Nanobody variants against Corynebacterium glucose-6-phosphate 1-epimerase

The target was glucose-6-phosphate 1-epimerase from Corynebacterium.

Target sequence: MLKNRNLTIHANGAHVTSAETPLGDLFYVSSTSDFGEGAAIRGGVPIIAPWFAQFLGDQQHGWARRRRWEVAKTDVGFSGEYAEDGISLRLDVGELGNSLRFRLSATNTTDESRRVQLAYHPYFAVSDVEDVHLEGLGALRGVDRDSGAEITLPEEVTFDGLVDQIVSGAPEVRIVDEKRVITVSSRGADSTVIWNPGERKADGMPDIGPREWNTFVCVEPALLGSDQKGTLLTPGEVNTLEMIVRVEAR

Starting nanobody, numbered sequentially along the chain: DVQLVESGGGLVQPGGSLRLSCAASGFIVNNYTLGWFRQAPGKEREFIGAIDLFFGIPYYAISERGRFTISRDNSKNTLYLQMNSLRPEDTAVYYCAAVKFLHGSRIYLEEVDYWGQGTLVTVSS

All structures and effects on binding reported here came from a structure prediction model and were not measured in a laboratory.

1. The first design changed proline 58 to glutamate in the binder's CDR2 and was predicted to bind better than the starting nanobody. Neither residue made a steady contact with the target, so the contacts at this position did not explain the gain. Elsewhere, a backbone hydrogen bond appeared between binder Leu102 and target Arg103. This design became the parent, meaning the best design so far, on which further edits were made and against which they were compared.

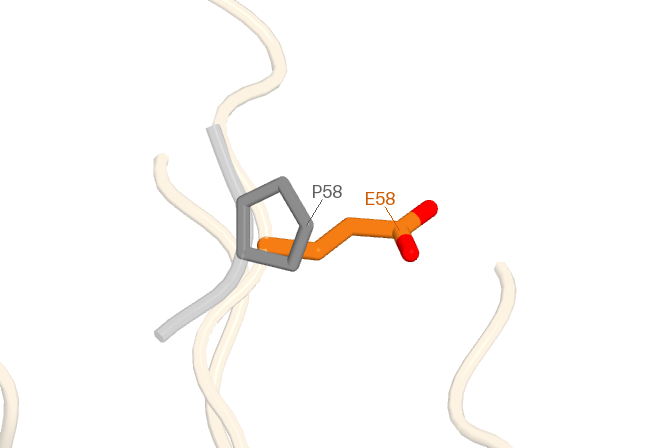
Proline 58 to glutamate, with the old side chain in gray and the new one in orange; target residues, blue in close-ups, are too distant to appear here. Only one of the repeated predictions is pictured each time, with dashes for its possible hydrogen bonds; the text follows the consensus of the predictions, so the two can differ.

2. Changing glycine 104 to tryptophan in CDR3 gave a design predicted to bind far worse. In the parent, Gly104 only grazed target Arg103, Val238 and Thr240; with tryptophan, the binder could not be placed on the target with confidence. The indole ring may have needed more room than was available, or the loop may have relied on a backbone shape that glycine adopts most easily. Gly104 was retained.

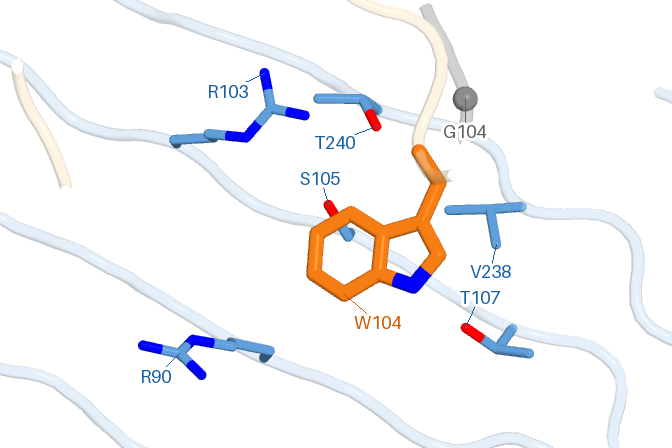
Glycine 104 to tryptophan, with the variant laid onto the parent's pose among target residues including Arg103, Val238 and Thr240.

3. With phenylalanine 101 to valine, also in CDR3, the nanobody was predicted to bind worse. Binder Phe101 had rested against target Arg187, Gly188, Thr240 and Glu242, whereas valine just reached Arg187. Backbone hydrogen bonds from binder Leu102 to target Arg103 and from binder His103 to target Thr240 were lost, although binder Ile57 gained packing against target Asp92. The short, branched side chain probably could not cover the surface that the ring had spanned, and the edit was dropped.

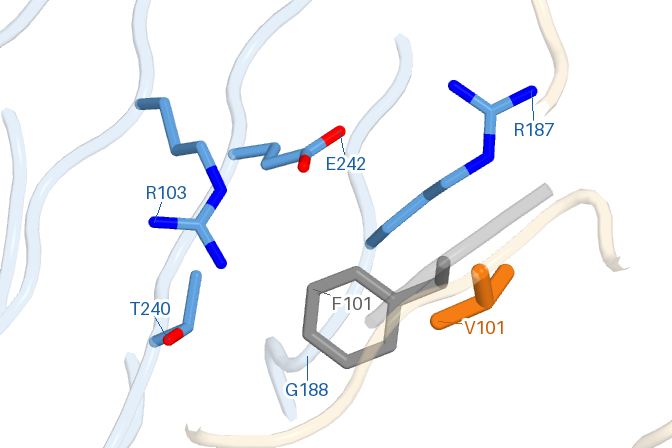
Phenylalanine 101 to valine, shown with target Arg103, Arg187, Gly188, Thr240 and Glu242.

4. This design combined asparagine 31 to aspartate in CDR1 with histidine 103 to proline in CDR3, and it was predicted to bind better. Binder position 31 exchanged a hydrogen bond to target Arg101 for a backbone hydrogen bond to target Arg187. Binder Pro103 kept the backbone hydrogen bond that histidine had made to target Thr240 and added a bond between the two main chains. A negative charge plausibly suited the nearby arginines, and proline may have steadied the loop against the target strand, but neither edit was tested alone. Both were carried forward.

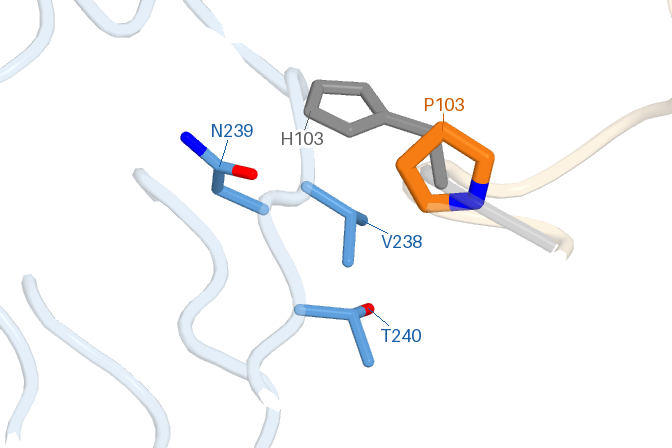
Histidine 103 to proline, shown with target Val238, Asn239 and Thr240.

5. Proline 103 to alanine and glycine 104 to tyrosine together produced a binder predicted to bind worse than the new parent. Ala103 retained a backbone hydrogen bond to target Thr240 but lost the main-chain pairing with it. Tyr104 brushed target Arg103 and Val238, as glycine had, and added only a marginal contact with Thr240. The lost pairing, the added bulk or both could have been responsible. Neither edit was kept.

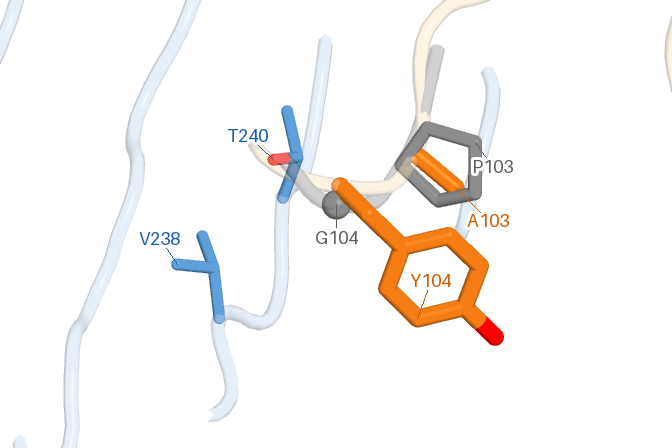
Proline 103 to alanine and glycine 104 to tyrosine, beside target Val238 and Thr240.

6. After the edit of phenylalanine 55 to valine in CDR2, the design was predicted to bind far worse. Phe55 had lain across target Val76, Asp92, Val93, Arg101 and Arg103, and the valine variant yielded no reliable binding arrangement. An aromatic ring can pack against both aliphatic groups and the flat ends of arginine side chains. Since valine is also hydrophobic, the result suggested that this patch called for the ring's size and shape as well. The parent kept Phe55.

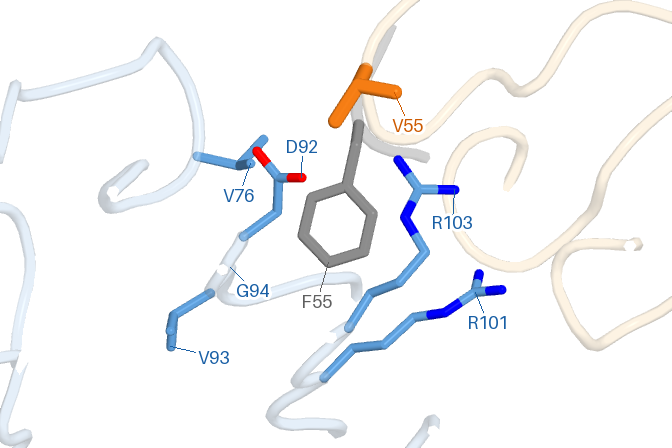
Phenylalanine 55 to valine, shown with target Val76, Asp92, Val93, Gly94, Arg101 and Arg103.

7. A design pairing proline 103 to tyrosine with glycine 104 to valine was predicted to bind far worse and was set aside. The parent had hydrogen bonds from Pro103 to target Thr240 and light contacts from Gly104 to target Arg103 and Val238. The variant's placement was too uncertain for new contacts to be assigned. Replacing both a rigid proline and a flexible glycine may have reshaped CDR3, though the two effects could not be separated.

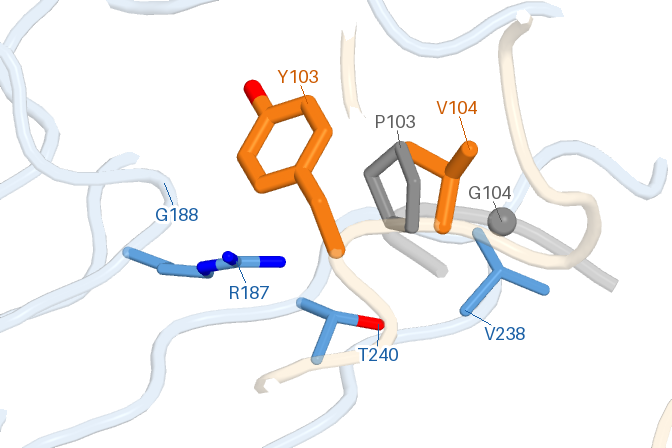
Proline 103 to tyrosine and glycine 104 to valine, with target Arg187, Gly188, Val238 and Thr240.

8. The edit of leucine 53 to tryptophan in CDR2 gave a nanobody predicted to bind better. Neither side chain was in steady contact with the target, and the one contact gained was elsewhere, where binder Lys100 packed against target Arg187. An indirect effect on the neighbouring loops was possible, but the contacts did not establish a cause. Trp53 joined Glu58, Asp31 and Pro103 in the parent.

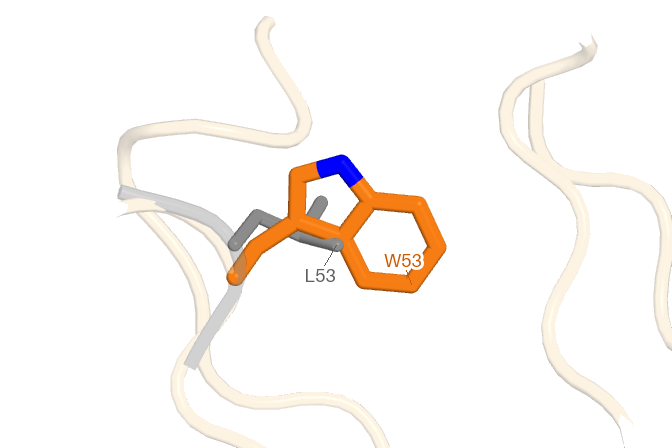
Leucine 53 to tryptophan, with no target residue near enough to be drawn.

9. When proline 103 to histidine was combined with serine 105 to glycine in CDR3, the design was predicted to bind far worse. His103 lacked proline's hydrogen bonds to target Thr240 and only skimmed Val238 and Asn239. Ser105 had packed against target Val238, whereas Gly105 had no steady contact, and binder Asn30 also lost its packing against target Leu96. Histidine had bonded to Thr240 in earlier designs, so removing the serine side chain may have helped to loosen the loop, but that edit was not isolated. The parent was unchanged.

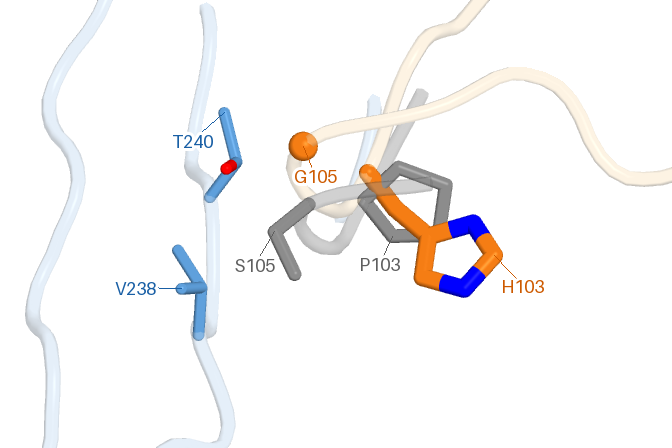
Proline 103 to histidine and serine 105 to glycine, beside target Val238 and Thr240.

10. Two CDR3 edits, leucine 102 to isoleucine and glycine 104 to aspartate, made a design predicted to bind worse. Leu102's backbone hydrogen bond to target Arg103 gave way to faint contacts between Ile102 and target Arg103 and Thr240. Asp104 lightly touched target Arg103, Val238 and Thr240 without forming a salt bridge. Binder Asn30, Phe54 and Lys100 also lost packing against target Leu96, Val76 and Arg187, respectively. Losses in all three loops suggested a shift in how the binder sat, which either edit could have caused. Both were discarded.

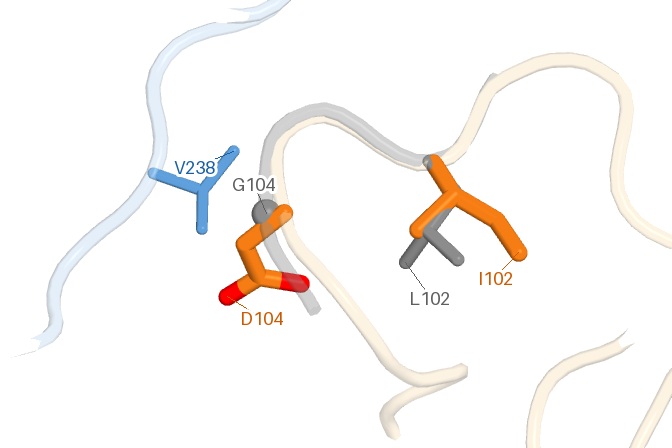
Leucine 102 to isoleucine and glycine 104 to aspartate, shown with target Val238.

11. Glycine 104 to tryptophan, made this time in the parent carrying Asp31, Trp53 and Pro103, gave a design predicted to bind far worse. Despite its size, Trp104 added only a glancing contact with target Thr240 to those glycine had made. Binder Phe101 gained packing against target Arg101 and a backbone hydrogen bond to target Arg187, and binder Lys100 no longer held its positive charge close to that of Arg187. However, binder Asp31 lost its backbone hydrogen bond to Arg187, and binder Phe54 its packing against target Val76. The interface appeared to have rearranged at a net cost, and the edit was not kept.

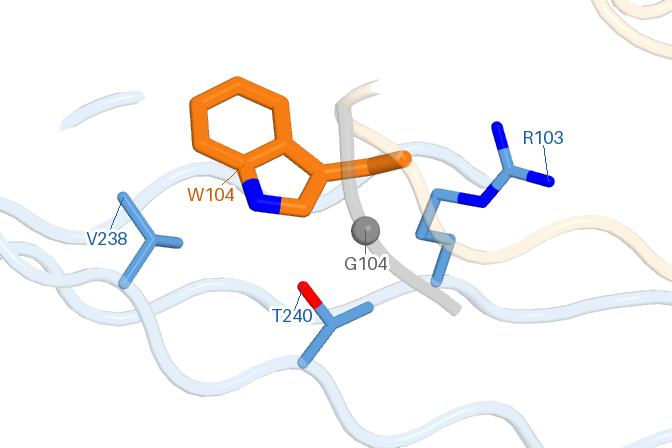
Glycine 104 to tryptophan, with the parent laid onto the new pose beside target Arg103, Val238 and Thr240.

12. With glycine 104 to tyrosine as its only edit, the nanobody was predicted to bind far worse. Tyrosine kept glycine's light contacts with target Arg103 and Val238 and grazed Thr240, so the contacts did not account for the size of the loss. Unlike design 5, this one showed that Tyr104 was unfavorable in the model even with Pro103 in place. Glycine stayed in the parent.

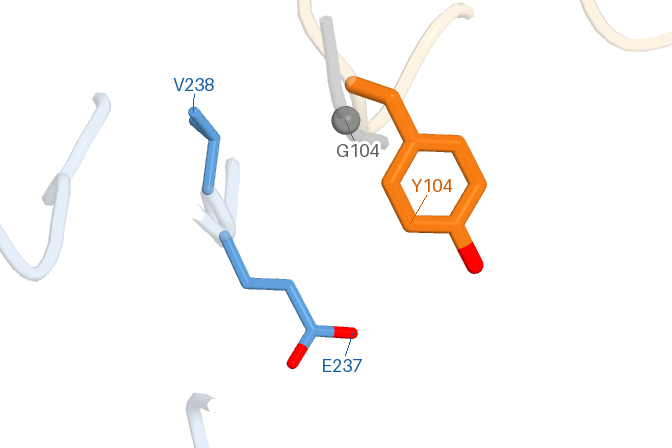
Glycine 104 to tyrosine, shown with target Glu237 and Val238.

13. The design that changed glycine 104 to methionine was predicted to bind far worse and was dropped. Met104 no longer touched target Arg103 and made only loose contacts with Gly188, Val238, Asn239 and Thr240. Binder Phe101 gained packing against target Ile244, but target Arg187 lost both its backbone hydrogen bond with binder Asp31 and its packing with binder Lys100, whose like charge also moved away. The penalty for even a flexible, unbranched side chain supported the inference that this position needed glycine's small size or backbone freedom.

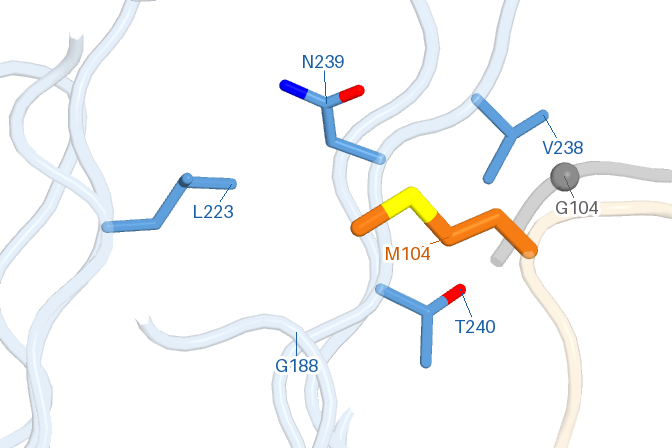
Glycine 104 to methionine, with target Gly188, Leu223, Val238, Asn239 and Thr240.

14. Changing asparagine 30 to tyrosine in CDR1 gave a design predicted to bind about as well as the parent. Like asparagine, tyrosine packed against target Leu96 and made a backbone hydrogen bond to target Arg101. These contacts apparently depended little on which of the two side chains was present. Asn30 was retained.

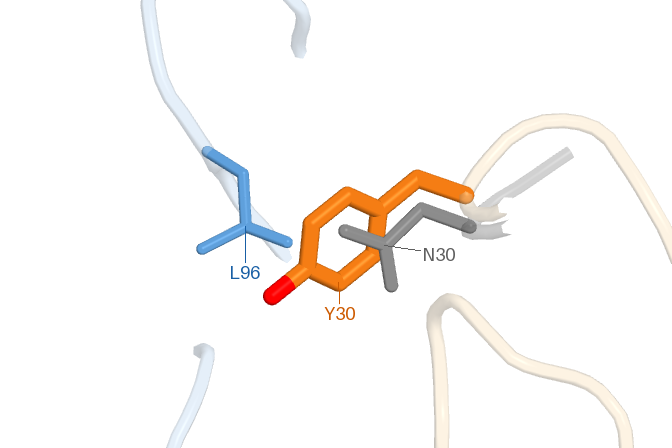
Asparagine 30 to tyrosine, beside target Leu96.

Design 8 ranked best overall and was predicted to bind far better than the starting nanobody, with a confidently modelled interface. It carried asparagine 31 to aspartate, leucine 53 to tryptophan, proline 58 to glutamate and histidine 103 to proline.

Final sequence: DVQLVESGGGLVQPGGSLRLSCAASGFIVNDYTLGWFRQAPGKEREFIGAIDWFFGIEYYAISERGRFTISRDNSKNTLYLQMNSLRPEDTAVYYCAAVKFLPGSRIYLEEVDYWGQGTLVTVSS

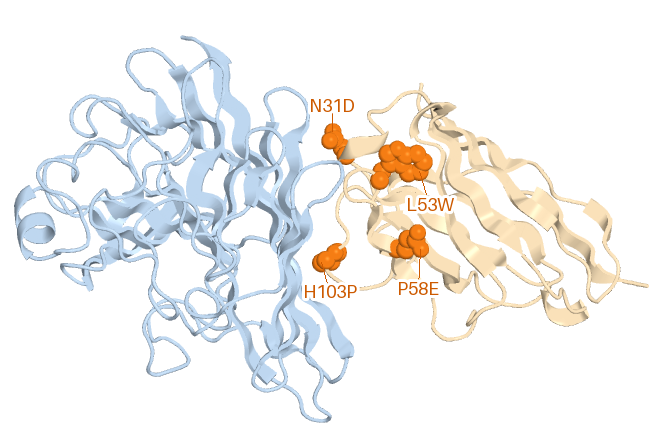
The whole final complex, with the target in pale blue, the binder in pale orange and the side chains that differ from the start as orange spheres.

Taken together, the predictions favored aromatic side chains laid across the target's arginine-bearing strands. Binder Phe54 and Phe55 covered the patch around target Val76, Asp92 to Leu96, Arg101 and Arg103, while binder Phe101 covered target Arg187, Gly188, Thr240 and Glu242. Acidic residues complemented this packing in the final model, where binder Asp31 and Asp52 formed salt bridges with target Arg101 and Arg103, respectively. Binder Trp53 and Glu58 were also favored, although neither had a steady target contact.

In CDR3, the predictions favored a loop held by backbone hydrogen bonds from Leu102 to target Arg103 and from Pro103 to target Thr240, followed by Gly104 and by Ser105 resting on target Val238. They tolerated tyrosine at binder position 30. They disfavored shrinking Phe55 or Phe101 to valine, every paired edit that removed Pro103, and every design that put a side chain in place of Gly104.